A protein surface made of β-strands poses a double problem: a binder must satisfy exposed backbone hydrogen-bonding groups while fitting its side chains to the nonpolar patches beside them. Here that surface belonged to a PEGA domain-containing protein from a Chloroflexota bacterium, and the binder was an 88-residue miniprotein. All structures and outcomes below were computed, and remain plausible predictions untested by experiment.

Target sequence: MPSNAVVVVGLTSPGATVTINDRIVKILEDGGFQAEAFLVPGRNLIRVRATDSQGNQEETELTVISLALPPQQFTLLVIEPADQSRVFDSSVRLIGRTNPESVLQVNGVGIPVDPLLGIFSTEIALVPGPNVINVKATARDGREINKVIAVIRR

Starting binder: HLDVLAARLEFDPEDGEPTGLRLPSSPRGEVRLYFDDDGLRRRDPDGEERPLSEEELEEEIEEYKREFGPVFDKLQDMFRLLRDRARR

Computed backbone of the complex, before any changes:
């Protein structure tokens, strides 16, 4: 489950090499980076180290406590838009969460699910008046959850 | 220099609802965003707790976006989940 991982972002000198727990991570031309660190139950040390072209090093160390997770339920949550919501725009952003490895469809169209966090989002075009948004998540073992959201474009 | 921001999103295992966000800090401690009966709250590394308004949350998001730019996008999605729940 995504709660067993931490997302790390950072900014350092352009051209530096960055490691997280001794693994090299991709760094952008402006010195920015983003990576994920997986957690084990218990105490996790996350060491972020940057080394510039002259060999100068800086380091940040974070401590993250993670508990052993209970078995995760197969879930589908539609966070936005709210059911029966009223909007003025010709589209609405659909945001939700399901189990990572699930197949997600919105009105029959496949939508990517974040492989770490299980977050998904897309834009849905609206017609004036009532719109029906069908959200379906399918687990790896074939179980399905369907949610139906109504949005009223004014 | 080296500026680091880290976050871990918390979810209810039964329904998948976002329940909070933990931002570990160096050398230890964390900022925690979480919900109680009155809404979204912030706990600082020193243990101080206070309500966190949607407006304050948006300001925090904008400050991080200005500092980190596009690498903040995934963390921004995490903050948005909490913001969107707070609106409900």
């Amino acid at each position: 489950m995504p709660s067993n991982a931490v997302v790390v972002v950072g900014l350092t000198s352009p051209g530096a090499t960055v490691t997280i727990n001794d693994r090299i991570v991709k760094i952008l031309e402006d010195g920015g980076f983003q990576a994920e660190a997986f957690l084990v139950p218990g105490r996790n040390l996350i060491r972020v180290r940057a080394t510039d072209s002259q060999g100068n090093q800086e380091e940040t160390e974070l401590t993250v406590i993670s508990l052993a997770l209970p078995p995760q339920q197969f879930t589908l949550l539609v966070i936005e838009p709210a059911d029966q919501s009223r909007v003025f725009d010709s589209s609405v952003r659909l945001i939700g969460r399901t189990n990572p490895e699930s197949v997600l469809q919105v009105n029959g169209v496949g939508i990517p699910v974040d492989p770490l966090l299980g977050i998904f989002s897309t834009e849905i075009a609206l017609v004036p008046g009532p719109n029906v948004i069908n959200v379906k998540a399918t687990a790896r073992d074939g179980r399905e959850i369907n949610k139906v959201i109504a949005v009223i474009r004014r | 220099h080296l500026d680091v921001l880290a976050a871990r999103l918390e979810f209810d295992p039964e329904d998948g609802e976002p329940t909070g966000l933990r931002l570990p800090s160096s050398p230890r401690g964390e900022v925690r965003l979480y919900f109680d009966d009155d809404g979204l709250r912030r706990r600082d590394p020193d243990g101080e707790e206070r309500p966190l308004s949607e407006e304050e949350l948006e300001e925090e998001i904008e400050e991080y976006k200005r500092e980190f730019g596009p690498v903040f996008d995934k963390l921004q999605d995490m903050f948005r989940l909490l913001r969107d729940r707070a609106r409900r």

In the starting design, the initial baseline, binder D3, L5 and A7 paired their backbones with target L11, V9 and V7. The binder's second helix lay across target V7, V9, I79 and I119.

The first variant, L5Y/L9H, altered the pairing strand, where L5 rested against target V9 and L9 grazed target S3 and I119. Predicted affinity fell sharply, and no reliable binding arrangement emerged. One or both rings may have fitted poorly beside the paired strands.

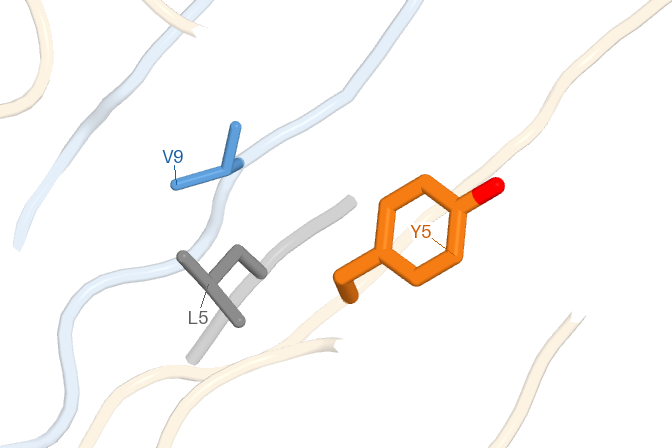
L5Y beside target V9, with the old side chain gray, the new one orange and target residues blue. Dashes in these pictures mark polar contacts in a single prediction; the text follows the consensus of the predictions, so the two can differ.

A7K/E17I replaced the alanine paired with target V7 and a loop glutamate lying against target L77. The variant badly underperformed in silico and could not be placed with confidence. Crowding by a long, charged lysine was one possible cause, though E17I could have contributed.

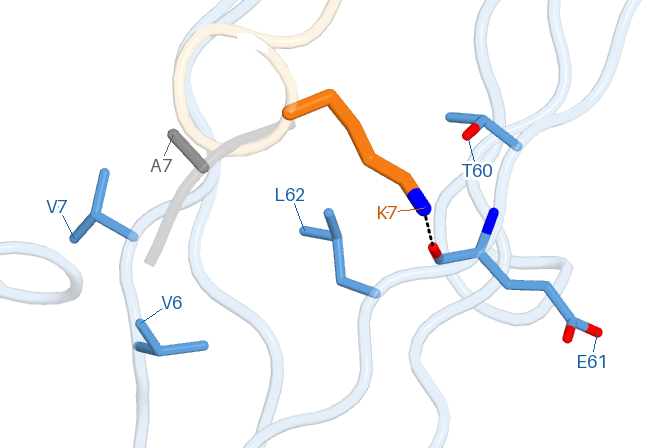
A7K among target V6, V7, T60, E61 and L62.

E14D/E17D shortened two acidic loop residues, one brushing target Q73 and T75, the other contacting target L77. Predicted affinity held steady, and the baseline stayed. Binder D17 scarcely reached L77, suggesting that this contact mattered little.

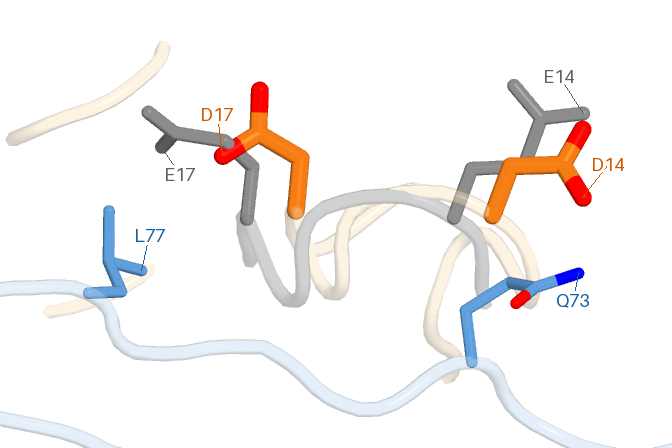
E14D/E17D near target Q73 and L77.

In P13L/K74G, the original proline shared a backbone hydrogen bond with target Q73, while the lysine touched target V7 and L117 and formed salt bridges with E36 and D114. Predicted affinity dropped steeply, leaving no credible complex. Glycine removes those bridges and tends to loosen helices, but losing proline's rigidity might also have hurt.

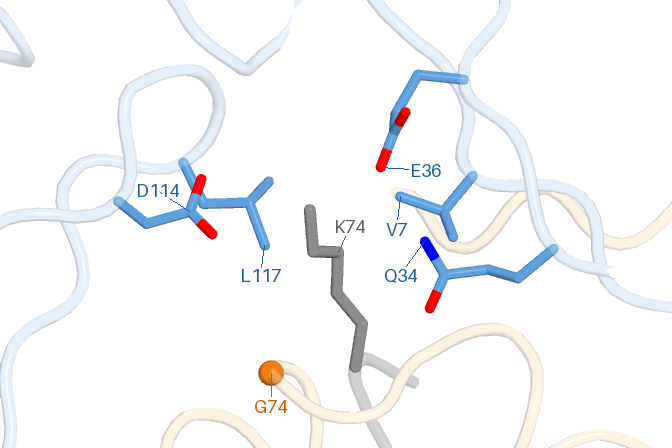
K74G laid onto the baseline's pose, with target V7, E36, D114 and L117.

V71T/L75V changed a loop valine against target L28, G32 and F33 and a helix leucine against target V7 and V9. It matched the baseline in silico and was set aside. Binder T71 added target Q34 while V75 lost target V9, perhaps an even trade.

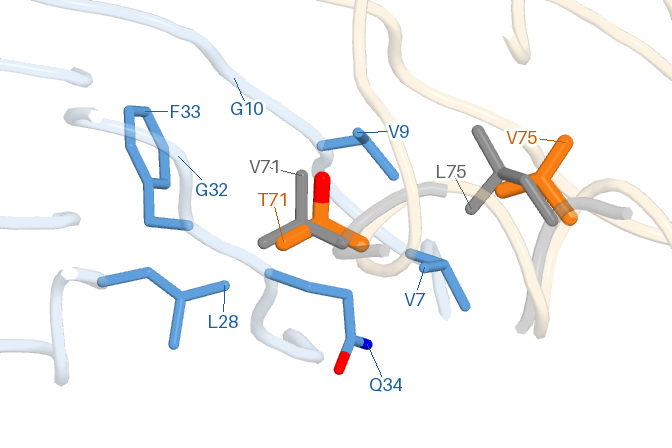
V71T/L75V with target V7, V9, L28, G32, F33 and Q34.

D15N/R88T neutralized two peripheral charges: D15 skimmed target T75 and L77, and R88 skimmed target I79. Predicted affinity was essentially unchanged, and neither mutation was kept. The replacements made little or no contact, so both charges appeared dispensable.

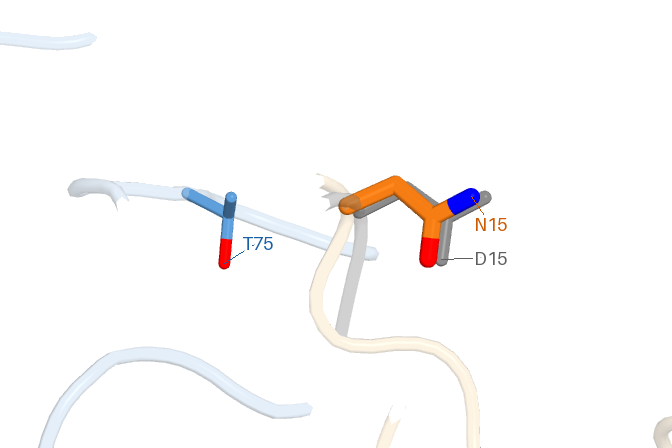
D15N beside target T75.

L81F/D84Y introduced aromatic rings into the second helix, where L81 touched target I79 and I119 and D84 sat near the like-charged target E80. Predicted affinity rose, and this became the baseline. F81 retained leucine's contacts and added target L77, I95, G96 and R97, while Y84 covered target L77 and I79. Greater nonpolar burial and relief of charge repulsion probably helped, although the two mutations were not separated.

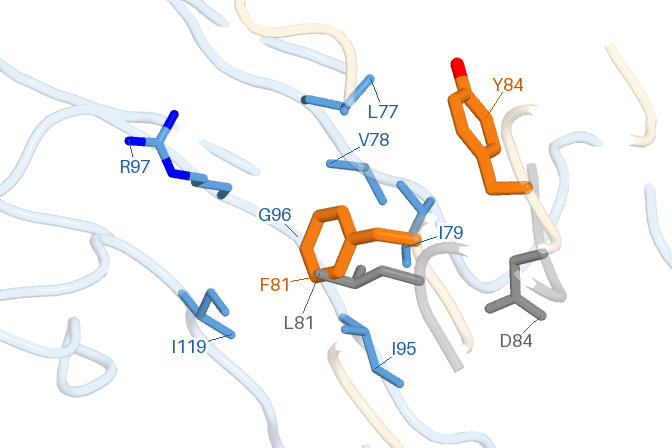
L81F/D84Y with target L77, I79, I95, G96, R97 and I119.

L5A/R22V trimmed the leucine paired with target V9 and replaced a second-strand arginine that had no lasting target contact. It underperformed by a wide margin in silico. Binder A5 kept the backbone bond, while binder S26 lost its hold on target E61 and L62. The contacts did not readily explain so large a loss.

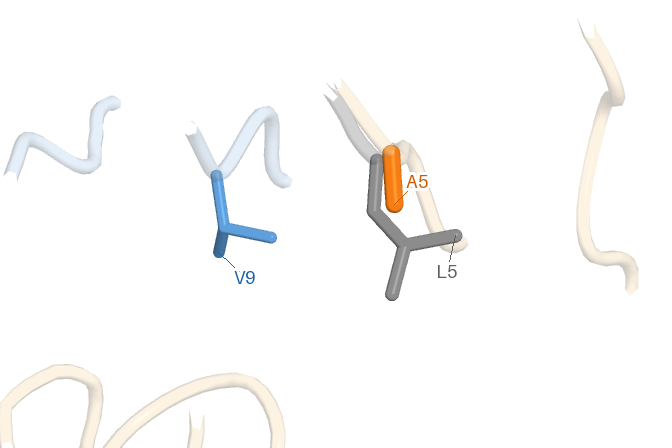
L5A beside target V9.

G16E/S26A altered two loops. G16 lay just within reach of target T75 and L77, and S26 touched target L62 and hydrogen-bonded to the E61 backbone. Predicted affinity fell. E16 gained a salt bridge to target R97, but the serine's bond vanished, as did that between binder P13 and target Q73. These losses may have outweighed the new charge pair.

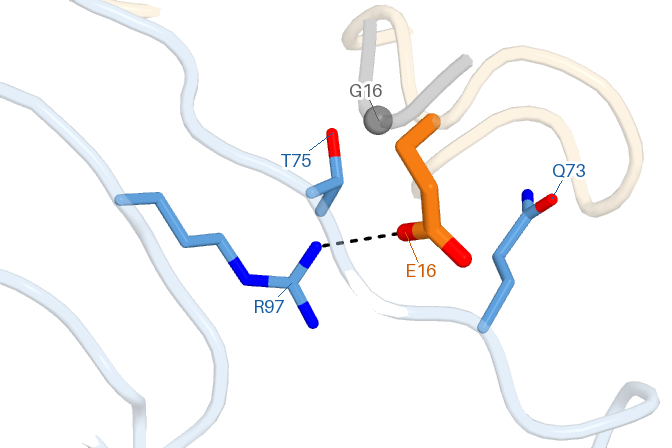
G16E with target Q73, T75 and R97.

A6V/E58D enlarged a strand alanine touching target V8 and shortened a first-helix glutamate outside the interface. Predicted affinity barely moved, so the baseline stood. The valine reached target V6, V8, I46 and L62, but losses elsewhere, including binder P24 against target V64, may have cancelled the benefit.

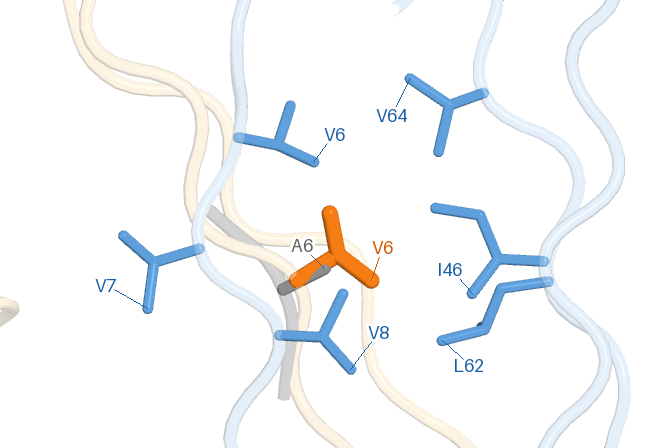
A6V among target V6, V8, I46, L62 and V64.

F11L/E14Y exchanged a strand phenylalanine lying on target R97 and the glutamate near target Q73 and T75. The pair underperformed in silico, even though binder L11 still touched R97 and bonded to the target M1 backbone, and Y14 met Q73. An aromatic face may have suited the arginine better than leucine did.

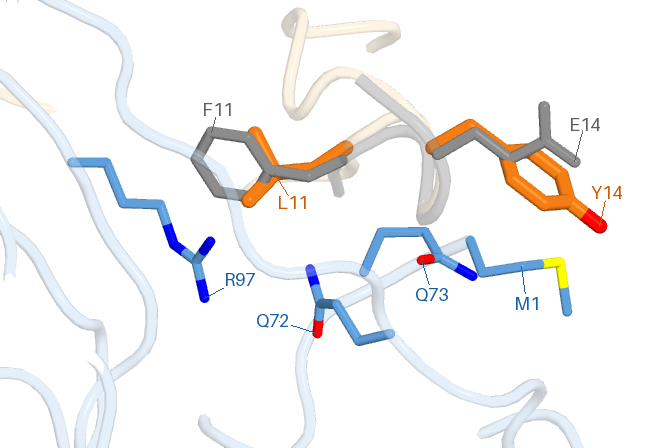
F11L/E14Y with target M1, Q72, Q73 and R97.

F11K/E14Y combined the same tyrosine with lysine in place of the ring on target R97. The fall in predicted affinity was large. K11 lost R97, and the bond from binder P13 to target Q73 disappeared. Because only position 11 differed from the preceding variant, lysine accounted for the extra loss, plausibly through repulsion from the arginine.

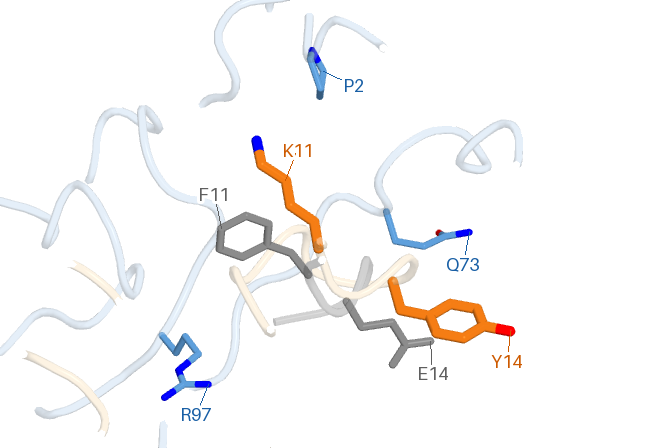
F11K/E14Y with target P2, Q73 and R97.

D37E/D77I changed a loop aspartate with no stable target partner and a helix aspartate at the fringe of target I95 and S121. It performed like the baseline in silico and was not retained. Binder I77 only grazed the surface, probably burying too little to matter.

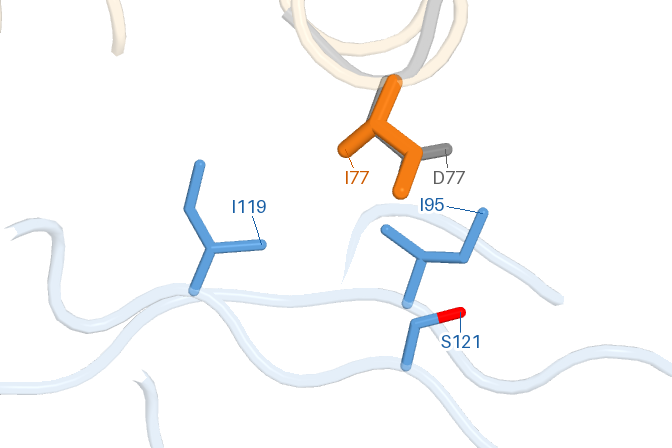
D77I near target I95, I119 and S121.

R22V/P24I modified the second strand, where R22 made no persistent contact and P24 touched target V64. This variant outperformed the baseline in silico and replaced it. I24 covered target L62 as well as V64, binder V4 and L5 gained packing against target L62 and V9 respectively, and V22 stayed clear of the target. Both new residues are β-branched, so a more regular strand may have supplemented the added burial. The presence of R22V here also implicated L5A in the earlier L5A/R22V loss.

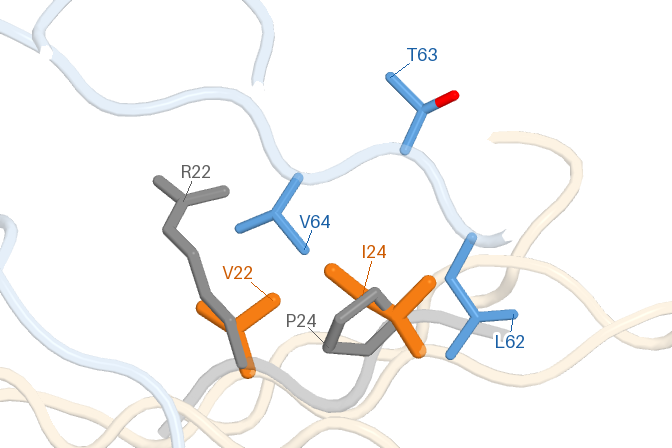
R22V/P24I with target L62, T63 and V64.

L5K/V71R put positive charges at two positions that touched target V9, with V71 also meeting target G32 and F33. Predicted affinity declined. R71 formed a salt bridge with target D30 and K5 kept its backbone bond, but neither side chain lay against V9, which probably preferred nonpolar neighbors.

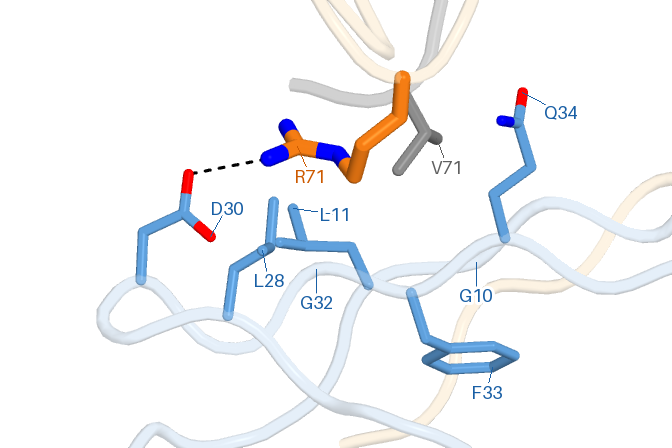
V71R with target L28, D30, G32 and F33.

D3Q/R8A changed the aspartate paired with target L11 and an arginine bonded to the backbone of target I65. No appreciable change in predicted affinity followed, and the baseline remained. Q3 preserved the pairing, which needs only main-chain atoms, while A8 gave up a bond that was apparently expendable.

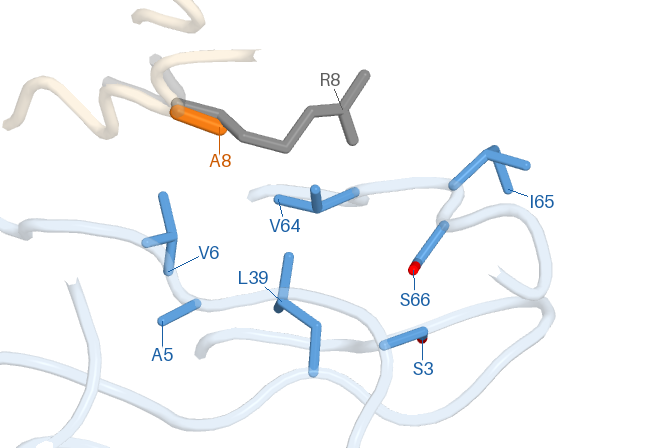
R8A near target A5, V6 and I65.

E17D/S26D placed aspartates at loop positions in marginal contact with the target, E17 near L77 and S26 near T60 and L62. The variant ran level with the baseline in silico and was dropped. Neither aspartate engaged the surface firmly, consistent with tolerant edge positions.

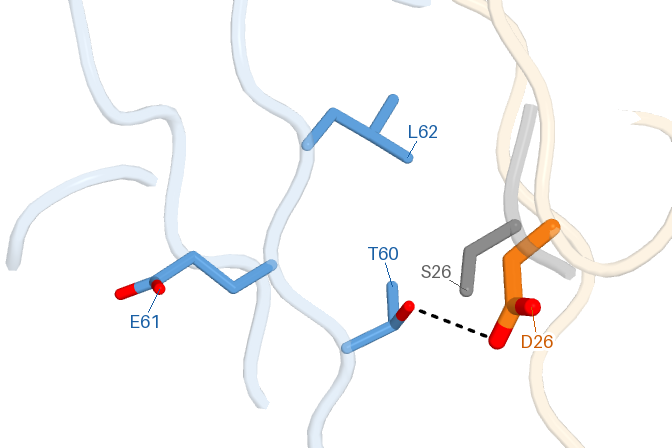
S26D near target T60, E61 and L62.

G16E/F81Y replaced the glycine near target T75 and L77 and added a hydroxyl to the ring seated among target L77, I79, I95, G96, R97 and I119. Predicted affinity fell. Y81 hydrogen-bonded to the G96 backbone but lost L77 and I95, while E16 touched T75. As in the other G16E variant, binder P13 lost its bond to target Q73, so either loop distortion or poorer ring burial could have been responsible.

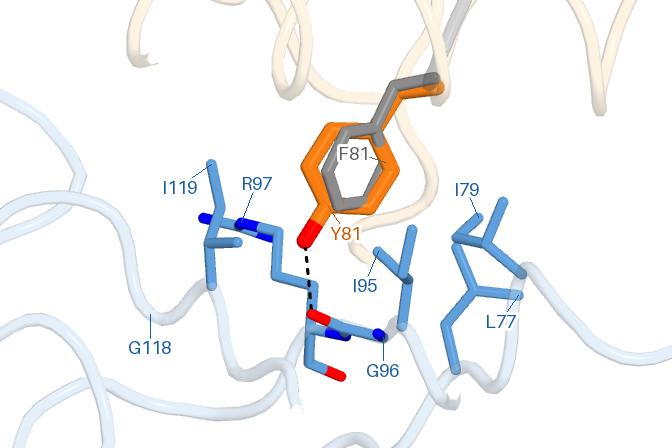
F81Y among target L77, I79, I95, G96, R97 and I119.

The best design overall carried R22V/P24I/L81F/D84Y. It far outperformed the starting binder in silico, with a confidently modelled interface.

Final binder: HLDVLAARLEFDPEDGEPTGLVLISSPRGEVRLYFDDDGLRRRDPDGEERPLSEEELEEEIEEYKREFGPVFDKLQDMFRFLRYRARR

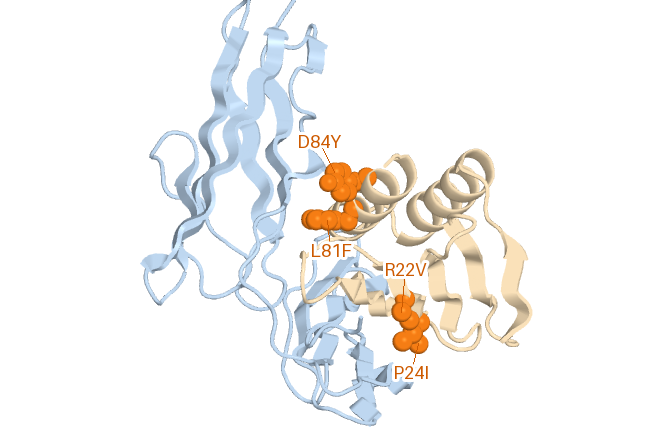
The final complex, with the target pale blue, the binder pale orange and side chains that differ from the start as orange spheres.

The predictions favored a binder whose positions 3, 5 and 7 paired with the backbone of target L11, V9 and V7, flanked by nonpolar side chains. On one side, binder L2, V4 and a β-branched I24 covered target V48, L62 and V64. On the other, binder L5, F68, V71 and L75 surrounded target V9. Aromatic residues at binder 81 and 84 together suited the patch around target L77 and I79. The preferred design also kept F11 against target R97, P13 and G16 in the loop by target Q73, and a positive K74 bridging target E36 and D114.

Although the evidence came from paired mutations, the predictions argued against replacing binder L5, placing lysine at 7 or 11, glutamate at 16 or glycine at 74, and adding a hydroxyl at 81. They were largely indifferent to changes at the rim, and favored close nonpolar packing over new salt bridges gained at the expense of existing contacts.